A minibinder for a glutaredoxin-like protein, swap by swap

A lone tryptophan, the only one in its chain, marks one end of the binding site on this vertebrate glutaredoxin-like protein. From there the site crosses polar strands to a helical stretch rich in leucine and phenylalanine. The binder has 88 residues and meets it with two helices and nearby loops.

Target sequence: TTFSPSDLKNFLIYTLTLFLSNFNICFNKPCPLCDEAKEVLEPYKKRFILQEVDITLPENSGWYDKYKYDIPVFHFNGKFLMKHRVDIQKFEDRLRKLELQSEGSQ

Starting binder: SNMVLTPAQVAAIVRRLALMVKLIKRKNGIMASTGMSKQMKRQMKSQQRKAVRAGARVVRRLKKEGLITKKQLKIARRKVAEGKRLAQ

Co-folded model of the target and the binder:
């Protein structure tokens, strides 16, 4: 019942994470290109939420049939952006656009 | 140590609860896209629930400490309840 300063901190952090866009990596293991992508995106990691989707898992079976020849596939908020390797310019342009859209929907 | 909040900071917290609800609605729209896997939707829902639960705890604390007006509390509780419904 005692108030913890961490409750307010968590509320602020969790609402911030709701503000951020989801960057999706759709892959099959092993995925050296996924590792490369994550390295290249390290400078941006606080500006998006990473979601890694293993297309071989039963819960992702529809994705296996769709993407098995194109992996890794990169989406922003579930919309296709690029495949195989990260184009930083394209990533940054899309991220910035999504951030502006998020701010504008206040 | 004790947390000291100004009336302006309490008002900002109430506004952030409203923002939380808007952001959950936006995320739910994104999840309705055919491009989102069940795994991605589950992770997004988990984040929504964490935010709602943390907001609920903050509201309970503000009430316990006498830091929130009756009017603000009504609004805050409505936003938490709406957030819970939207986050399932």
């Amino acid at each position: 019942t005692t108030f913890s300063p961490s409750d307010l901190k968590n509320f602020l952090i969790y609402t911030l994470t709701l503000f951020l866009s989801n960057f999706n990596i759709c892959f099959n293991k092993p995925c050296p290109l996924c590792d490369e992508a994550k390295e290249v995106l390290e400078p941006y990691k606080k500006r998006f939420i990473l979601q890694e989707v293993d297309i071989t898992l039963p819960e992702n079976s529809g994705w296996y049939d769709k993407y098995k020849y194109d992996i890794p596939v990169f989406h922003f908020n579930g919309k296709f952006l690029m495949k195989h390797r990260v184009d930083i310019q394209k990533f940054e342009d899309r991220l910035r656009k999504l951030e502006l859209q998020s701010e504008g929907s206040q | 140590s004790n947390m000291v909040l100004t009336p302006a900071q309490v008002a900002a917290i109430v506004r952030r609860l409203a923002l939380m609800v808007k952001l959950i609605k936006r995320k739910n729209g994104i999840m309705a896209s055919t491009g989102m896997s069940k795994q991605m939707k589950r992770q997004m829902k988990s984040q929504q629930r964490k935010a709602v639960r943390a907001g609920a705890r903050v509201v309970r604390r503000l009430k316990k400490e006498g830091l929130i007006t009756k009017k603000q509390l009504k609004i805050a509780r409505r936003k938490v309840a709406e957030g819970k419904r939207l986050a399932q």

Every structure here is computed, and every verdict on binding is a prediction from a modeled interface, not a measurement. Each trial alters the best design so far, called the reference, and is compared with it.

Will the target be bound less tightly after p.Arg16Leu and p.Gly55Val?

Result: Yes, far less tightly, the model predicts. Arg16, in the binder's first helix, lies against the target's Phe11, Leu12 and Thr15, hydrogen bonding to Thr15 and the Leu12 backbone. Leucine cannot make those bonds and touches only Phe11. Val55 also presses on Phe11, which glycine only grazed, so lost bonds and crowding are both plausible causes.

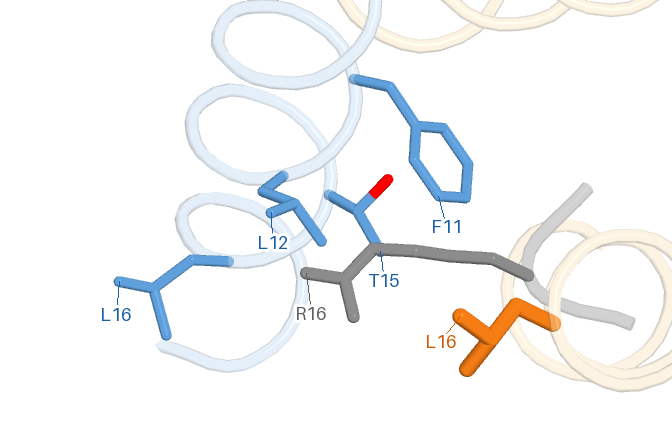
The p.Arg16Leu swap by the target's Phe11, Leu12 and Thr15, with the old side chain gray, the new one orange and target residues blue. Here and below, any dashes link polar atoms that lie close in one sampled model; some don't hold up in repeat predictions, and the text doesn't count them.

Suppose p.Ser37Leu and p.Met40Asp were introduced into the binder. What would happen to its binding?

Result: It is predicted to weaken. Met40, in the second helix, rests on the target's Asn24, Gln51, Val53 and Trp63, whereas aspartate keeps only a hydrogen bond to Asn24. In the loop, Leu37 retains serine's contact with Trp63 and adds Val53. That may not compensate for placing a charge beside nonpolar surface.

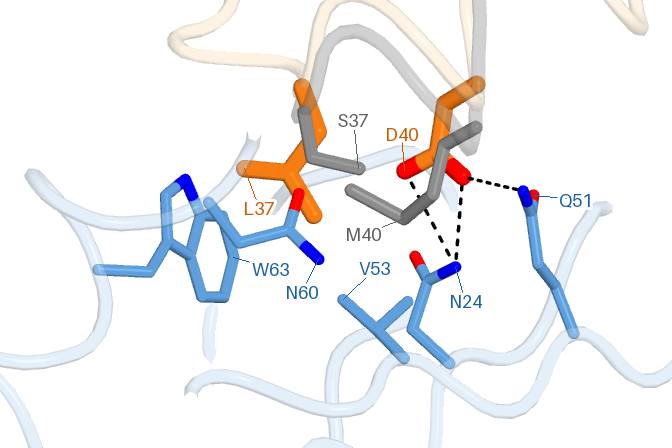
The p.Ser37Leu and p.Met40Asp swaps near the target's Asn24, Val53 and Trp63.

Is predicted binding lower or higher after p.Arg61His?

Result: Neither; it is essentially the same. Histidine, in the second helix, gives up arginine's hydrogen bond to the backbone of the target's Phe3 but still leans on that residue. The bond appears dispensable, and the starting design remains the reference.

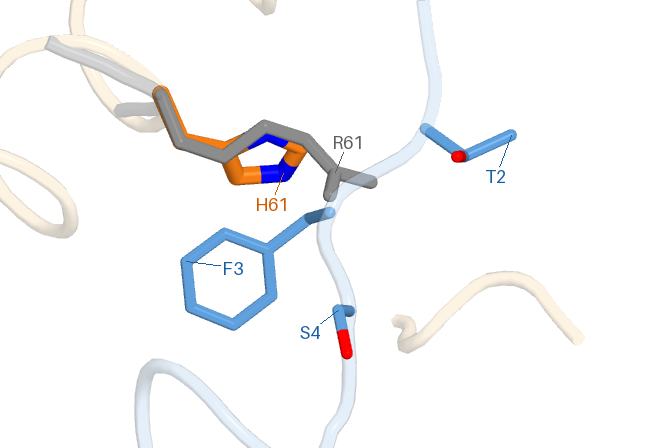
The p.Arg61His swap beside the target's Thr2, Phe3 and Ser4.

Does the model expect a looser hold on the target after p.Gln48Asn?

Result: No, a tighter one, and this design becomes the reference. Both amides merely brush the target's Leu18, so local contacts do not explain the gain. Nearby in the second helix, Lys38 now meets the target's Glu59, Gln39 takes over Met40's backbone hydrogen bond to the target's Gln51, and Gln43 settles against Gln51. The helix may sit slightly differently.

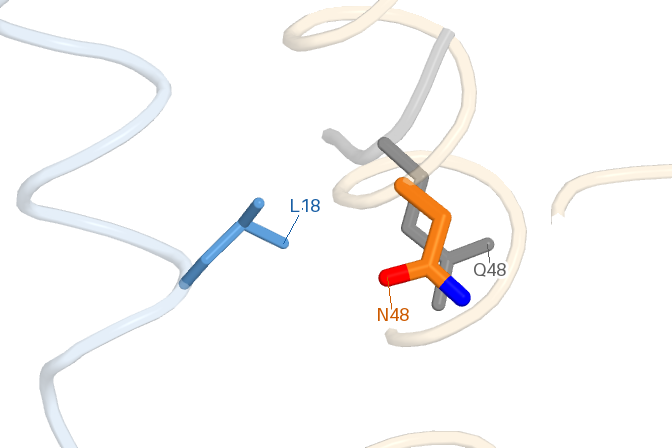
The p.Gln48Asn swap near the target's Leu18.

Suppose the binder carried p.Arg57Met and p.Arg61Gln. How would it fare?

Result: Predicted binding weakens. Arg57 lies against the target's Asp7, which methionine hardly reaches. Gln61 keeps the contact with the target's Phe3 and adds a hydrogen bond to Asp7. Removing positive charge near an aspartate could be the cost, though neither swap is tested alone.

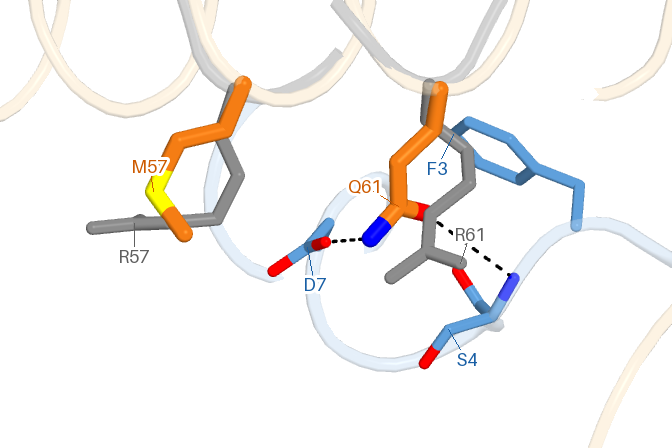
The p.Arg57Met and p.Arg61Gln swaps by the target's Phe3 and Asp7.

Is binding expected to be lower or higher after p.Ile30Val and p.Gln39Gly?

Result: Lower. Val30, in the first helix, still touches the target's Asn77. Gln39 loses much more: it lies on the target's Val53 and Glu59 and hydrogen bonds to Gln51, Asn60 and the Glu52 backbone. Glycine offers just a backbone bond to Glu59 and tends to loosen helices, making it the likelier culprit.

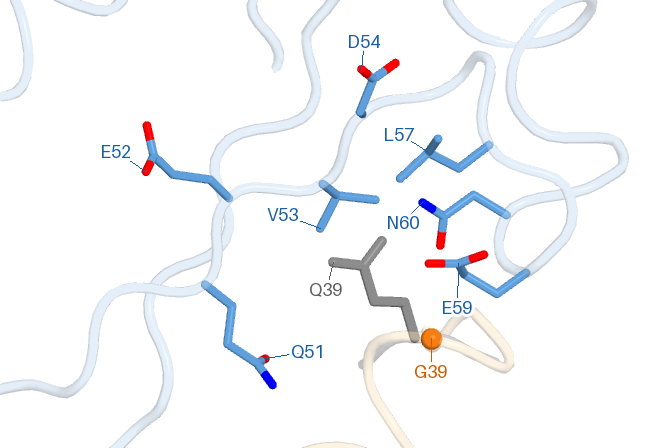
The p.Gln39Gly swap among the target's Gln51, Glu52, Val53, Glu59 and Asn60.

Will the target be bound less tightly after p.Ile13Val?

Result: No, about as tightly, by prediction. Ile13, in the first helix, sits on the target's Leu8, while valine, a carbon shorter, only skims Leu8 and Phe11. This contact seems to matter little. The reference keeps isoleucine.

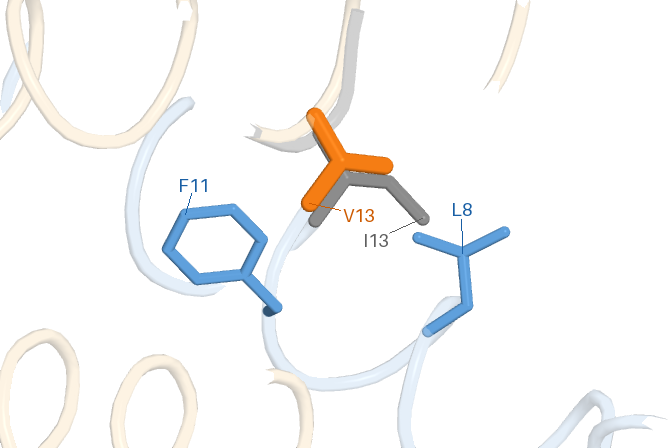
The p.Ile13Val swap near the target's Leu8 and Phe11.

What would happen to binding if p.Arg61Glu were introduced?

Result: It is expected to weaken. Glutamate still touches the target's Phe3, but it brings a negative charge close to the target's Asp7. Repulsion would explain why it fares worse here than the mostly neutral histidine.

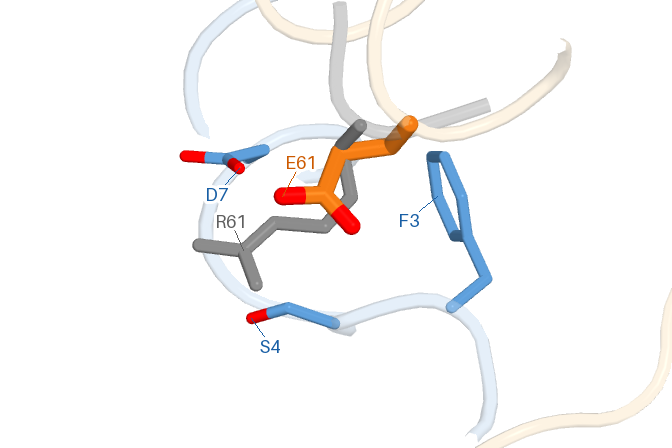
The p.Arg61Glu swap beside the target's Phe3 and Asp7.

Is modeled binding lower or higher after p.Met36Lys?

Result: Lower. Met36, in the binder's loop, lightly touches the target's Trp63, Asn77 and Gly78, and lysine shifts to the target's Gly62. The binder's Met44 and Gln47 also lose their links to the target's Asn77 and Asn22, respectively. The new charge may unsettle the loop and its neighbors.

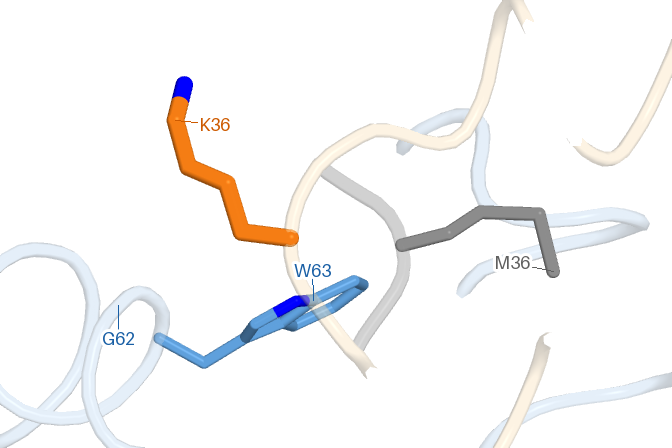
The p.Met36Lys swap near the target's Gly62 and Trp63, with the old binder laid onto the new pose.

Will predicted binding be less tight after p.Met36Gln?

Result: No, about equally tight, and the reference stands. Glutamine hydrogen bonds to the backbone of the target's Asn77, while some contacts elsewhere lapse. Polarity alone seems acceptable here, which suggests that lysine's trouble is its charge or reach.

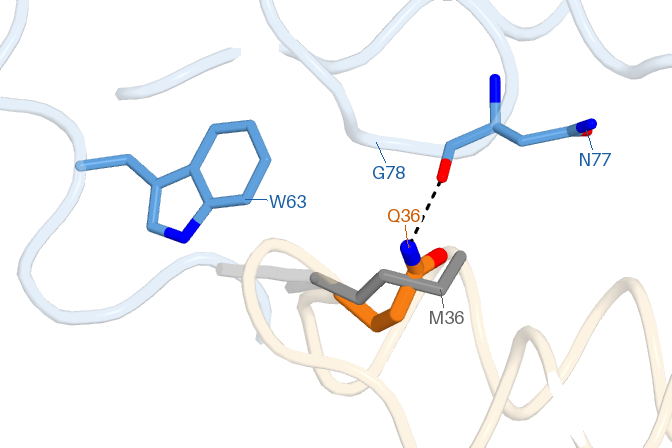
The p.Met36Gln swap by the target's Trp63, Asn77 and Gly78.

Suppose p.Gln39Ser and p.Gln47Ile were made together. What would happen?

Result: Binding would probably weaken, according to the model. Serine appears too short for Gln39's network and scarcely reaches the target's Glu59 and Asn60. Further along the helix, Ile47 keeps the contact with the target's Thr17 and adds Leu18, but forfeits a hydrogen bond to Asn22. Either loss could matter.

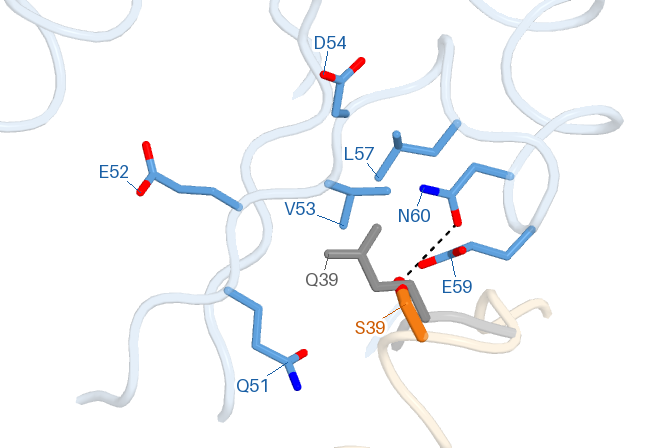
The p.Gln39Ser swap facing the target's Gln51, Val53, Glu59 and Asn60.

Is computed binding lower or higher after p.Asn48Val?

Result: Neither; it hardly moves. Like asparagine, valine only grazes the target's Leu18. Since it does about as well, the earlier gain probably owes little to asparagine's amide and perhaps more to a shorter side chain. Asn48 stays.

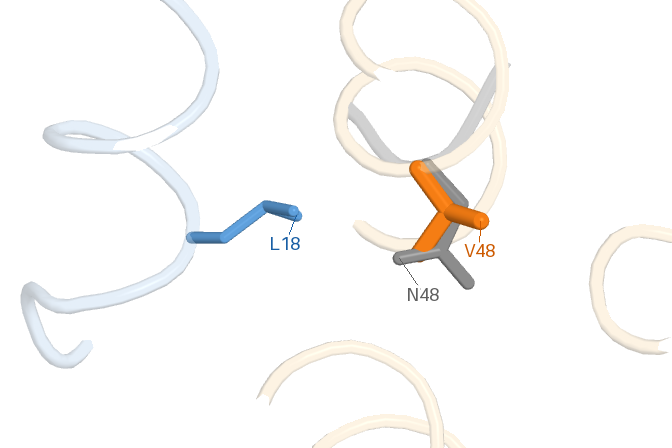
The p.Asn48Val swap near the target's Leu18.

Will the target be held less tightly after p.Gln39Leu and p.Ala51Ile?

Result: Yes, less tightly in the prediction. Leu39 retains the contact with the target's Val53 but none of glutamine's hydrogen bonds. Ile51, in the second helix, adds the target's Thr15 to alanine's contacts with Tyr14 and Leu18. The extra nonpolar contact may fail to offset the lost bonds, or may itself be crowding.

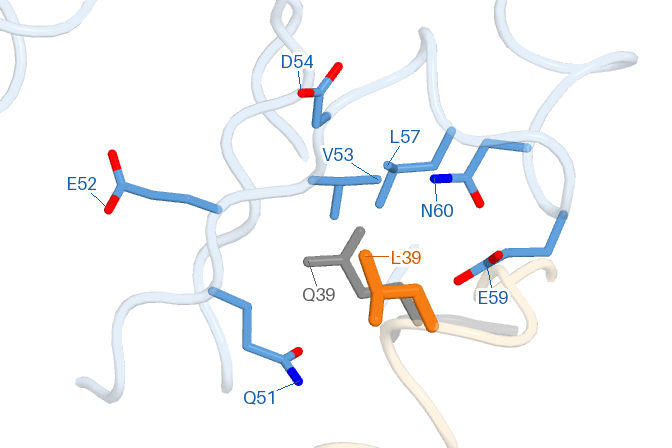
The p.Gln39Leu swap among the target's Gln51, Glu52, Val53 and Asn60.

Suppose p.Arg42Ala and p.Ala51Phe were introduced. What would binding do?

Result: It is predicted to weaken sharply. The model cannot place the binder reliably, so the new contacts are unknown. Ala42 cannot form arginine's salt bridge with the target's Glu59, and Phe51 puts a large ring where alanine nestles against the target's Tyr14 and Leu18. A clash is plausible but unproven.

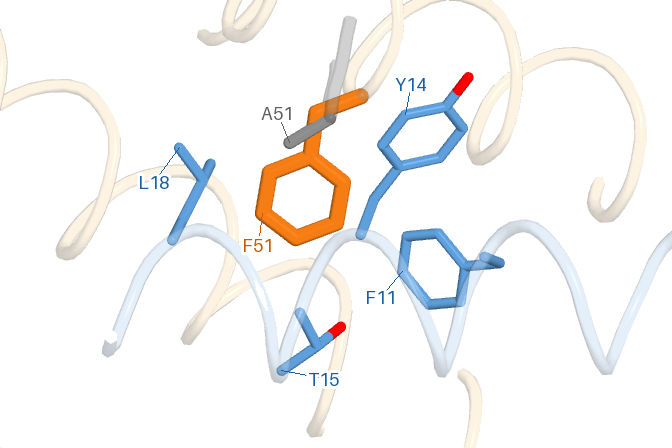
The p.Ala51Phe swap with the target's Phe11, Tyr14, Thr15 and Leu18.

Is predicted binding lower or higher after p.Asn2Leu?

Result: Neither; it is much the same. Both side chains touch the target's Thr2 from the binder's opening loop, where two chain ends meet and there is probably little to bury. The reference is unchanged.

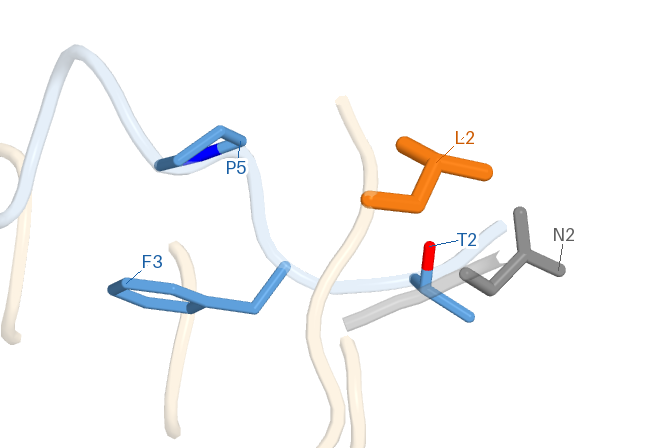
The p.Asn2Leu swap by the target's Thr2, Phe3 and Pro5.

Will the target be bound less tightly after p.Ile13Val and p.Arg42His?

Result: No, more tightly, the model predicts, and both swaps enter the reference. Val13 again only skims the target's Leu8 and Phe11. His42 drops the salt bridge to the target's Glu59 and finds no lasting partner, so the contacts do not explain the gain. Valine alone changed little, which points to histidine or the combination. The salt bridge appears expendable, casting more suspicion on Phe51 in the earlier sharp drop.

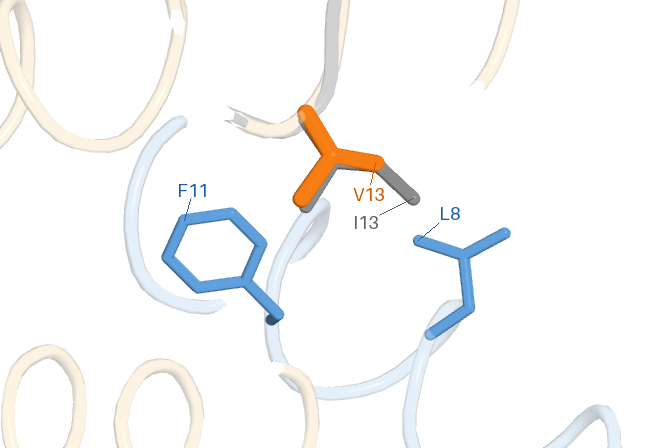
The p.Ile13Val swap beside the target's Leu8 and Phe11.

This last reference is the best design overall. It carries p.Ile13Val, p.Arg42His and p.Gln48Asn, has a confidently modeled interface, and is predicted to bind far better than the start.

Final binder: SNMVLTPAQVAAVVRRLALMVKLIKRKNGIMASTGMSKQMKHQMKSQNRKAVRAGARVVRRLKKEGLITKKQLKIARRKVAEGKRLAQ

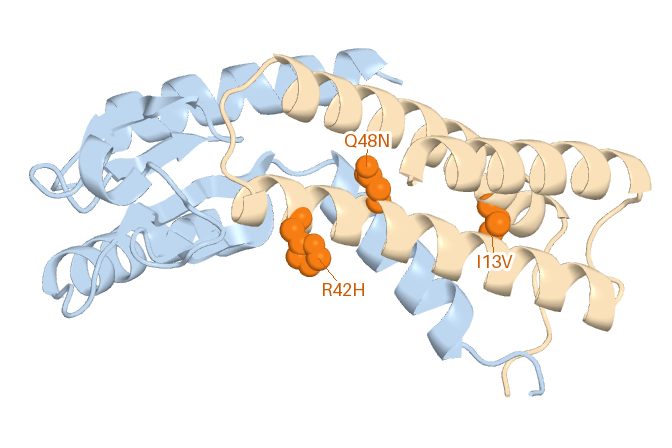
The whole final complex, with the target pale blue, the binder pale orange and the side chains that differ from the start as orange spheres.

What does this target want from a binder? Along its helix from Phe11 to Leu18, the predictions favor a long hydrogen-bond donor at binder position 16, as arginine provides, and small residues at 51 and 55. Around the target's Gln51, Val53, Asn60 and Trp63, they favor glutamine at binder position 39 and a flexible nonpolar side chain such as methionine at 40. These preferences all come from paired swaps, so they remain inferences, though every design lacking Gln39 fares worse.

Elsewhere on the binder, the predictions favor asparagine or valine over glutamine at 48, histidine at 42 alongside Val13, and an uncharged residue at 36. Positions 2 and 13 tolerate the changes tried. The things to avoid are lysine at 36, negative charge at 61 beside the target's Asp7, removing the arginines at 57 and 61 together and, probably, aspartate at 40 or a bulky ring at 51.